# Side-chain substitutions in a minibinder against a bacterial HugZ family protein

## The starting design

The starting design was a 66-residue helical minibinder, modelled against a bacterial HugZ family protein. The structures described here and all effects on binding were computed rather than measured.

Target sequence: MENTVAKTDTGDDFSSVQSQLAGLLSSRQSLVFSTCDAQGLSELGVAPFVYDEGDFAVLLSNLAPHTQHLLHSPHIQVMLLEDEAETRQPYARVRMSVSCAAQRLARSEARSDAVFELMQARFGSIVPLLRDLDDFHVFILTPKYGRFIAGFGKAYRLEGVSVVEHLRG

Starting binder sequence: GEEEEAAYERFLEEQEVNGEKLLERLLAIGWRKYNRAVRRGSPEAPSYYDAARAIQRVLDRVRARR

Predicted structure:
Amino acid sequence: MENTVAKTDTGDDFSSVQSQLAGLLSSRQSLVFSTCDAQGLSELGVAPFVYDEGDFAVLLSNLAPHTQHLLHSPHIQVMLLEDEAETRQPYARVRMSVSCAAQRLARSEARSDAVFELMQARFGSIVPLLRDLDDFHVFILTPKYGRFIAGFGKAYRLEGVSVVEHLRG
Amino acid sequence: GEEEEAAYERFLEEQEVNGEKLLERLLAIGWRKYNRAVRRGSPEAPSYYDAARAIQRVLDRVRARR
């Protein structure tokens, strides 16, 4: 009887892949990101992050080129990938890449306080000191579209960070 | 300790601003928070002391490489 019942509810089930992506999200402490200037010249960066209410949150200095890019074009590509030491086959390295909208939080917003609390819980005593740097601001990076690679032949399309489609090769 | 120092060094490498001046700013903030915590009897005072000391050790290494 188990086979019969299981088949009646076997539409596309991404729960296992979604759990793998959640594992990647929870295990990474920094993200790689890319921004572009108005001429299409890109800058890469790495930033510690927390994941909060479906968004990434990072601290960026107003003085950095990538932050100046975001003032003119609030689009940022974000990548998380498993460590090279954990990767058995480099061509199948587990990774996620998402296009995000970026928004700087005002220091007076309650969400800014919440993000700093999450950052302090995750990164420790450095965070209260970073919070007092007046040129550093919290940026919320909201995932819109992306891909998750879980291995060979395991590429998936994302809406936000939700797996919505297997991309068959 | 060494883990805290590595965290400050990693933060600096990931920022595209002057690292020595950033460390000097963080050090001033750290000592200010420590002094305030001591005056208020806050249980956070040792944490700020440890942070300020770690920042100073990183700053010394940065200055020695010049």

The binder lay against a largely hydrophobic stretch of the target running from I126 to F136. On its first helix, Y8 rested against target I126, F11 against I126, L130 and F136, E14 against V46, and Q15 against F136. In the following loop, binder E16 sat near the like-charged target E43.

The second helix placed L22, L26 and I29 over the target's L129, L130 and L133. Binder R25 formed salt bridges with target D134 and D135, and binder K33 formed one with D132. From the third helix, Y48 reached target L129. Each candidate was made from the current lead, initially this design, and compared with it.

## G30M

G30M was predicted to be strongly deleterious. Binder G30, in the second helix, had only grazed target L129, and with methionine there the complex could no longer be modelled reliably. Glycine has no side chain, so the position may simply have lacked room for a long one.

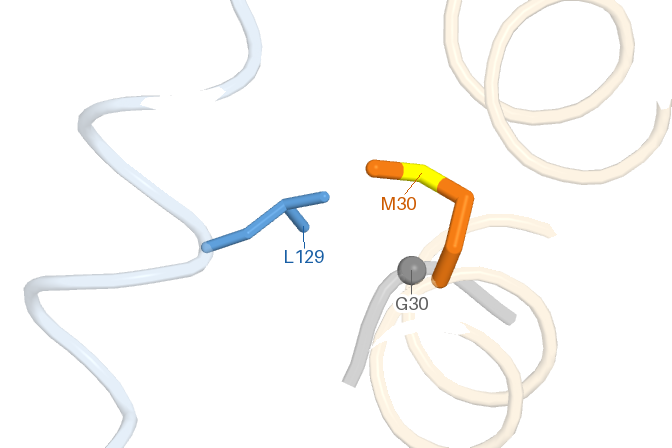
G30M is shown with target L129, with the old side chain in gray, the new one in orange and target residues in blue, as in all the close-ups. In every panel, a dashed line is a polar contact in that particular model; the text goes by what most predictions agree on, which may be fewer bonds.

## E16N + I29Y

The predicted effect of E16N + I29Y was sharply negative. Binder I29 had nestled against target L129, D132 and L133, while loop residue E16 lay near target E43. The variant had no dependable binding mode. Asparagine removed a potentially repulsive charge, whereas tyrosine put a large ring and a hydroxyl into an aliphatic contact. The latter seemed the likelier problem, although the two were not separated.

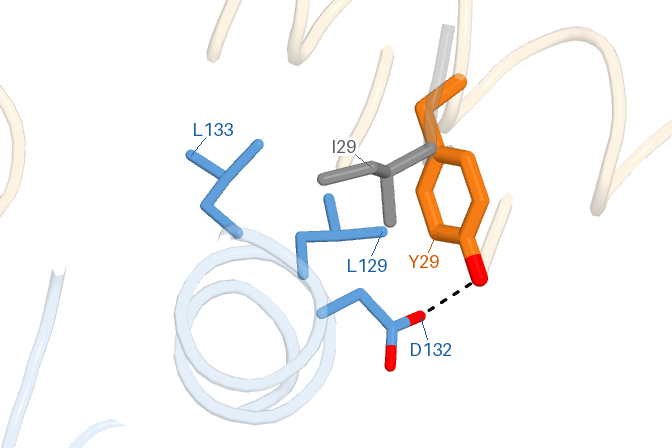
The I29Y substitution is shown with target L129, D132 and L133.

## F11M + I29Y

F11M + I29Y underperformed badly in silico, and its placement on the target was uncertain. Methionine replaced the rigid ring that binder F11 had set against target I126, L130 and F136, while tyrosine again replaced the isoleucine beside target L129, D132 and L133. Recurrence made I29Y a suspect, but the more flexible side chain at position 11 could also have contributed.

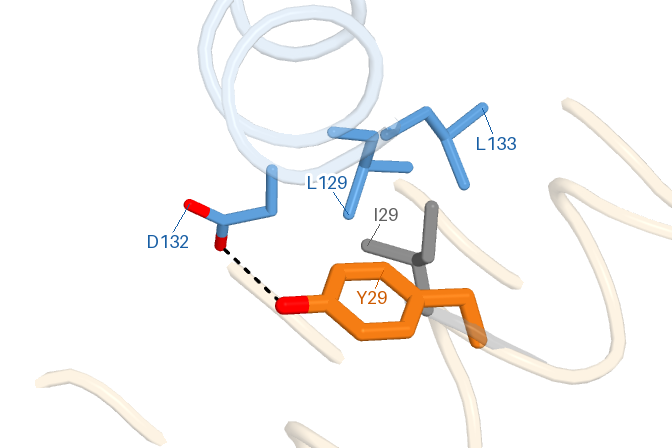
Binder I29Y appears beside L129, D132 and L133 of the target.

## Q15L

Q15L was predicted to strengthen binding greatly, and this candidate became the current lead. Near the end of the first helix, the glutamine had contacted target F136, whereas the leucine settled against target P48. Removing a polar amide from these nonpolar surroundings plausibly allowed the helix to seat better.

Other contacts changed too. Binder Y8 gained contact with target G124 and S125, including a hydrogen bond to the S125 backbone. Binder F11 left target F136, and binder E16 was no longer close to target E43. The benefit may therefore have extended well beyond the substituted side chain.

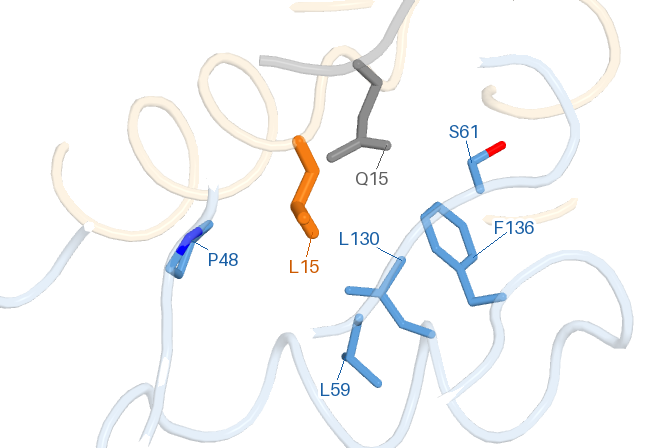
Q15L is shown among target P48, L59, S61, L130 and F136.

## L15M + E16A

With L15M + E16A, the modelled interaction became much weaker. Binder L15 had rested on target P48, and E16 had merely brushed target H66, but the variant yielded no trustworthy arrangement. Methionine is more flexible than leucine, and alanine may have altered the loop's preferred shape. The old contacts did not reveal which mattered.

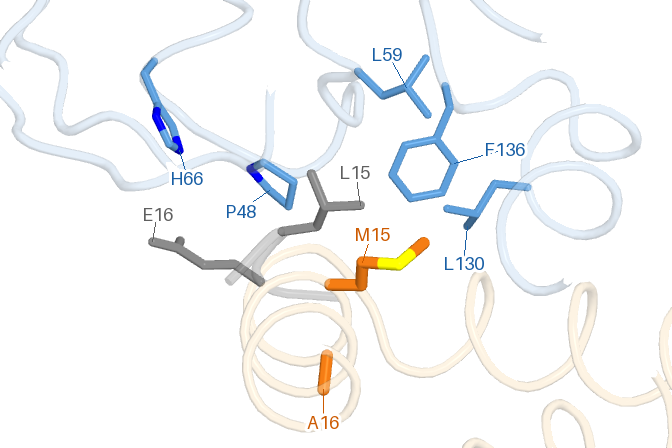
The L15M + E16A variant is laid onto the earlier design's pose, with target P48, L59, H66, L130 and F136.

## G30K

G30K was predicted to weaken binding severely. As with methionine, replacing the glycine at the edge of target L129 left the binder without a well-defined position. One uncharged and one charged side chain had now given the same result, suggesting that bulk was the shared difficulty.

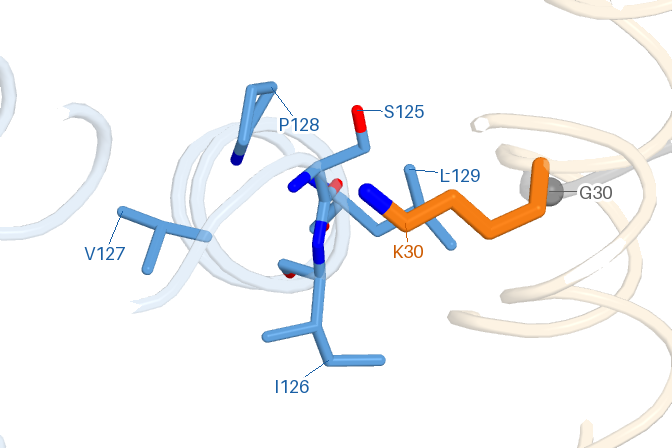
The G30K variant is superimposed on the earlier design's pose, beside target S125, I126, V127, P128 and L129.

## E14L

E14L was predicted to be neutral and was not carried forward. In the current lead, binder E14 hydrogen-bonded to target S30 and lay against target V46 and P48. Leucine kept the nonpolar contacts but could not form the hydrogen bond. Either that bond contributed little, or a more hydrophobic side chain offset its loss.

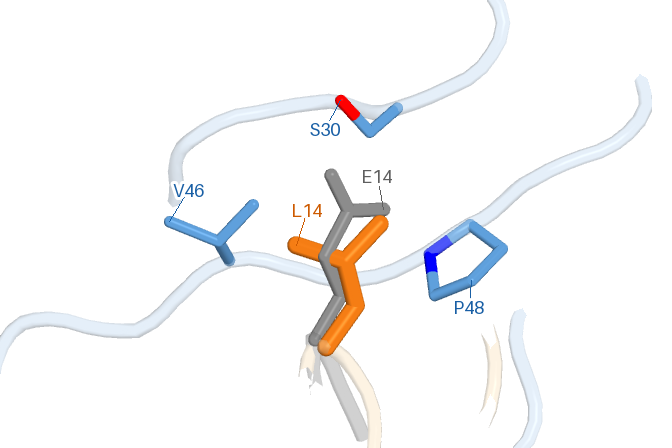
E14L is drawn with target S30, V46 and P48.

## A51L

For A51L, the predicted effect was strongly negative. Binder A51, in the third helix, had touched target I126, and leucine reached S125 and L129 as well. However, binder Y8 lost its contacts with target G124 and S125, including the backbone hydrogen bond. The larger side chain probably acted as a wedge, gaining local contact at the expense of the neighbouring helix's fit.

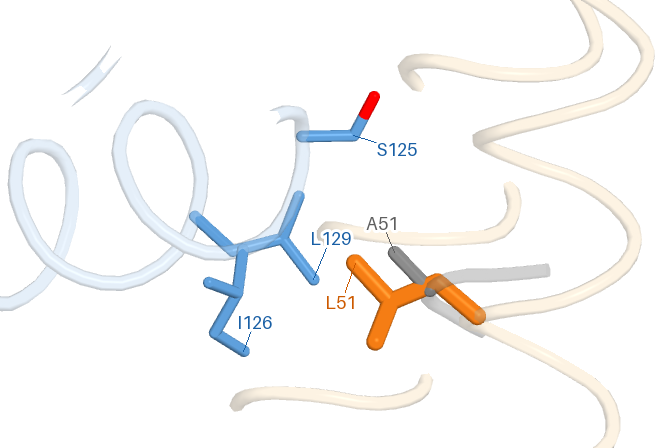
A51L is shown next to target S125, I126 and L129.

## F11A

F11A fell far short of the current lead in silico. The ring of binder F11 had spanned target P48, F123, I126 and L130, and no reliable complex emerged without it. A methyl group could not fill that hydrophobic hollow, which suggested that the phenylalanine anchored the first helix.

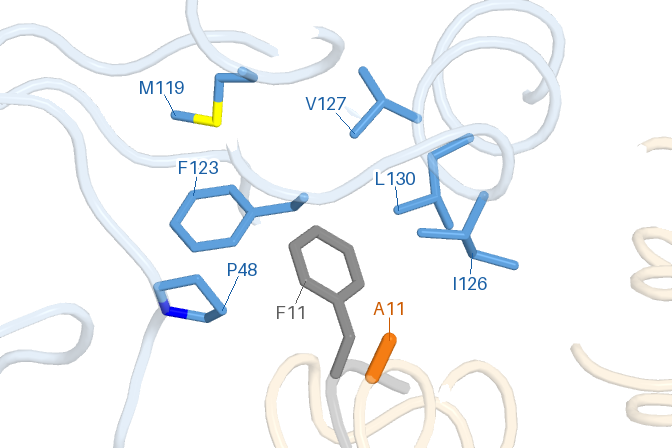
F11A is shown amid target P48, M119, F123, I126, V127 and L130.

## Y8Q + L15K

The pair Y8Q + L15K was predicted to be highly deleterious. Binder Y8 had lain along target G124, S125 and I126 and bonded to the S125 backbone, while L15 had met target P48. Neither replacement held a stable contact with the target. Binder F11 also lost target F123, and binder E14 lost target S30 and V46. Polar side chains at both positions apparently loosened the first helix, though their separate shares were unknown.

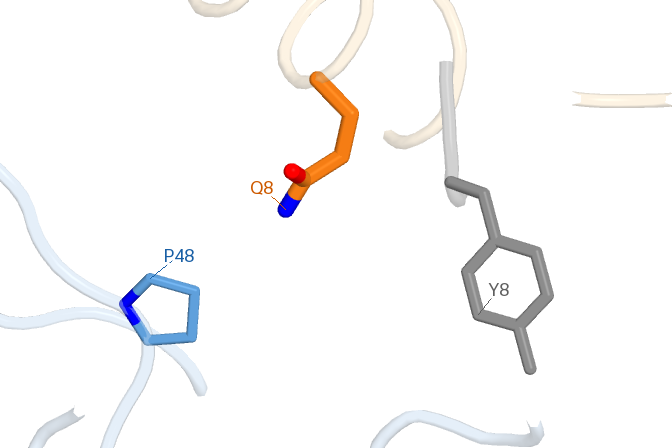
Y8Q is shown with the old binder laid onto the new pose and target P48 drawn.

## K33H + I55V

K33H + I55V outperformed the current lead in silico and replaced it. Binder K33 had contacted target P128 and L129 and formed a salt bridge with D132. Histidine retained L129 and hydrogen-bonded to D132, while binder Y48 picked up the contact with P128. In the third helix, I55 had pressed against target I126, whereas the smaller valine only skimmed I126 and L129.

Histidine may have offered a more compact partner for the aspartate, or valine may have relieved crowding. Neither was tested alone, so the gain belonged to the pair.

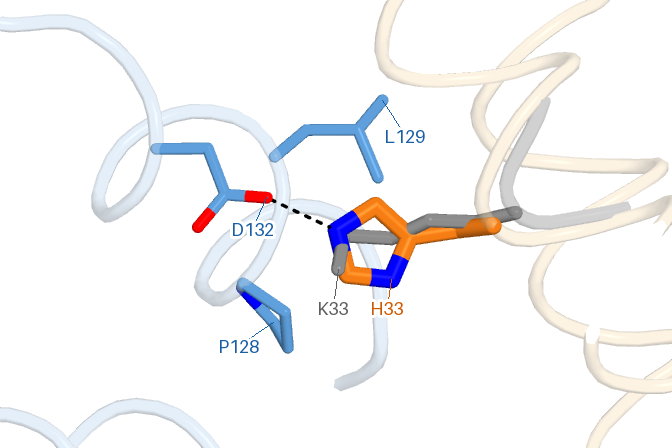
K33H is shown with target P128, L129 and D132.

## H33A + A51R

The modelled interaction weakened drastically with H33A + A51R, and no credible binding mode remained. Alanine removed the imidazole that had touched target L129 and bonded to D132. Arginine introduced a long, charged side chain where binder A51 had met target I126. Crowding at position 51 would agree with the A51L result, but losing the histidine could also have mattered.

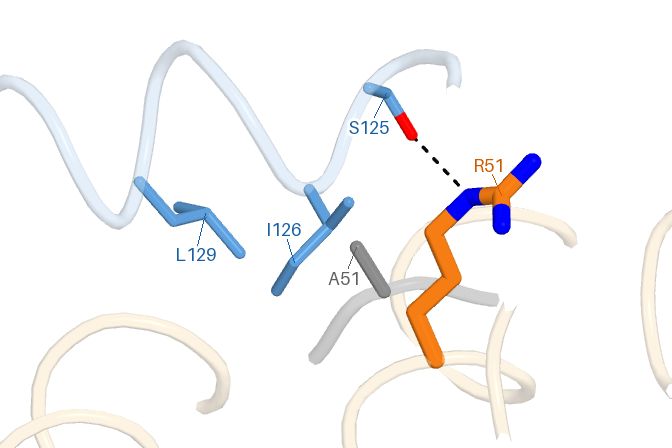
A51R is drawn beside target S125, I126 and L129.

## Y8R

Y8R was predicted to weaken binding. Arginine made no lasting target contact, giving up the tyrosine's fit along target G124, S125 and I126 and its backbone hydrogen bond. New contacts from binder F11 to target V127 and from binder L15 to target L59 did not compensate. Like glutamine earlier, a flexible polar side chain seemed a poor substitute for a flat ring carrying a hydroxyl.

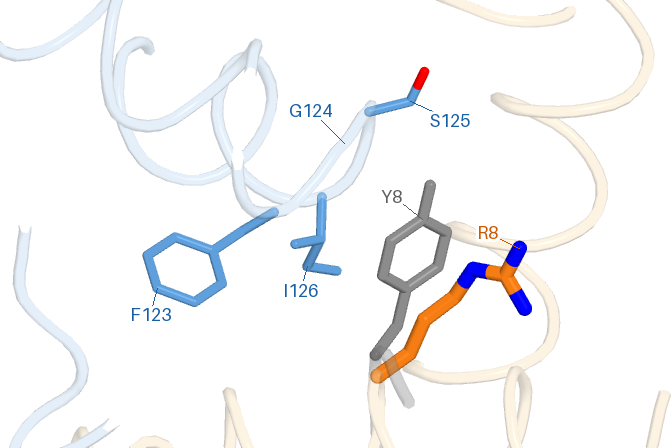
Y8R is shown alongside target F123, G124, S125 and I126.

## Y48F

Y48F left predicted binding essentially unchanged, and the current lead was retained. Phenylalanine at this third-helix position met target S125, P128 and L129, just as tyrosine had. The ring thus appeared sufficient, with the hydroxyl adding little.

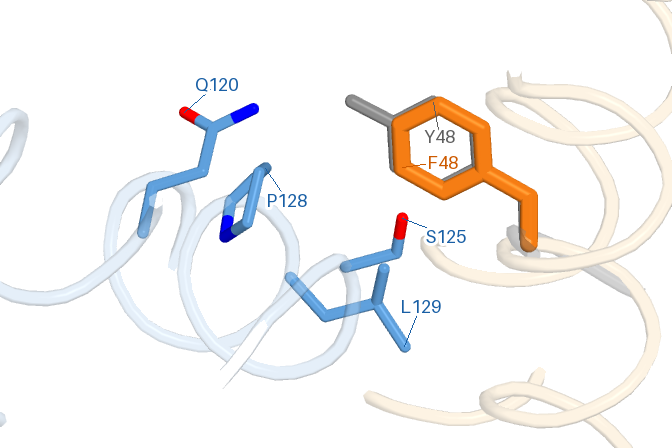
Binder Y48F is shown with target Q120, S125, P128 and L129.

## E14N + L15A

The predicted effect of E14N + L15A was neutral, so the pair was not adopted. Asparagine stayed against target S30, V46 and P48 but lacked the glutamate's hydrogen bond to S30. Alanine kept target P48 while losing the leucine's contact with target A47. Meanwhile, binder F11 gained target V127, and binder E16 hydrogen-bonded to the backbone of target V46.

These gains may have balanced the losses. Tolerance of alanine in this pair also suggested that Q15L had helped more by removing glutamine than by supplying leucine's bulk.

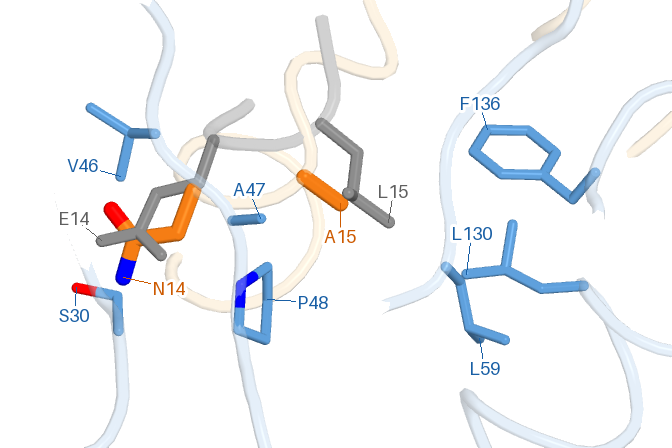
E14N + L15A is shown with target S30, V46, A47, P48, L59, L130 and F136.

## I29F + A51G

A large loss of binding was predicted for I29F + A51G, which could not be placed on the target with confidence. Phenylalanine replaced the branched side chain against target L129, D132 and L133, and glycine removed the methyl group against target I126. An aromatic ring at binder position 29 may again have fitted poorly, but glycine could also have destabilized the third helix.

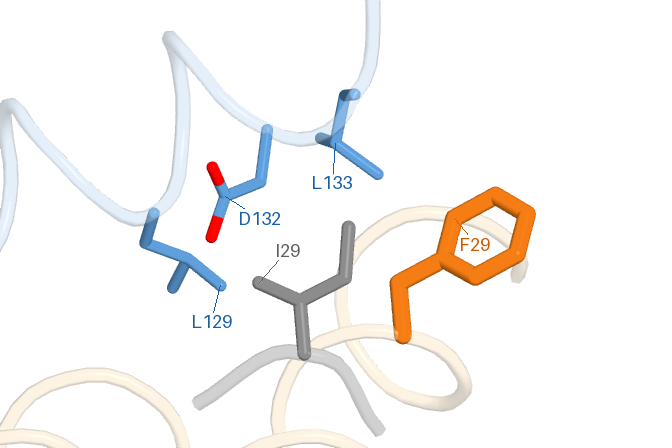
I29F is shown against target L129, D132 and L133.

## The final design

The best design overall carried Q15L + K33H + I55V. It far outperformed the starting design in silico, and its interface was predicted with confidence.

Final binder sequence: GEEEEAAYERFLEELEVNGEKLLERLLAIGWRHYNRAVRRGSPEAPSYYDAARAVQRVLDRVRARR

Alongside the contacts already described, binder L12 touched target I126, binder V17 met target F136, and binder S47 hydrogen-bonded to target S125. Binder R25 retained its salt bridge to target D135.

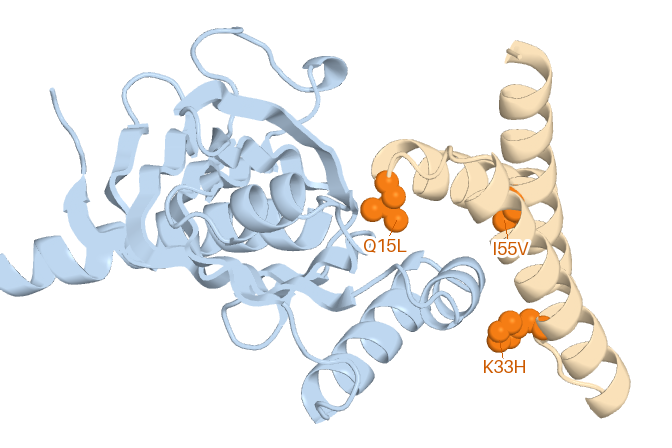
The whole final complex is shown with the target in pale blue, the binder in pale orange and the side chains that differ from the start as orange spheres.

## What the target wants from a binder

The predictions favored close hydrophobic coverage of target P48, F123, I126, L129, L130 and L133, with polar contacts at the margins. On the binder's first helix, this meant phenylalanine at 11, tyrosine at 8 to reach the target S125 backbone, and a compact nonpolar residue at 15. Leucine served best supported there, although alanine was tolerated alongside E14N. Position 14 was permissive.

On the second helix, aliphatic L22, L26 and I29 covered the target's leucines, while R25 and H33 engaged its aspartates. Of these, L22, R25 and L26 were never varied, and H33 was favored only together with V55. On the third helix, either tyrosine or phenylalanine suited position 48.

The predictions argued against enlarging binder G30 or A51, stripping the ring from F11, or placing a flexible polar residue at 8. Aromatics at 29, lysine or methionine at 15, and replacements of E16 also warranted caution, although each appeared only in paired substitutions. Added contact alone did not ensure stronger predicted binding, particularly when it came at the cost of a neighbouring residue's hold on the target.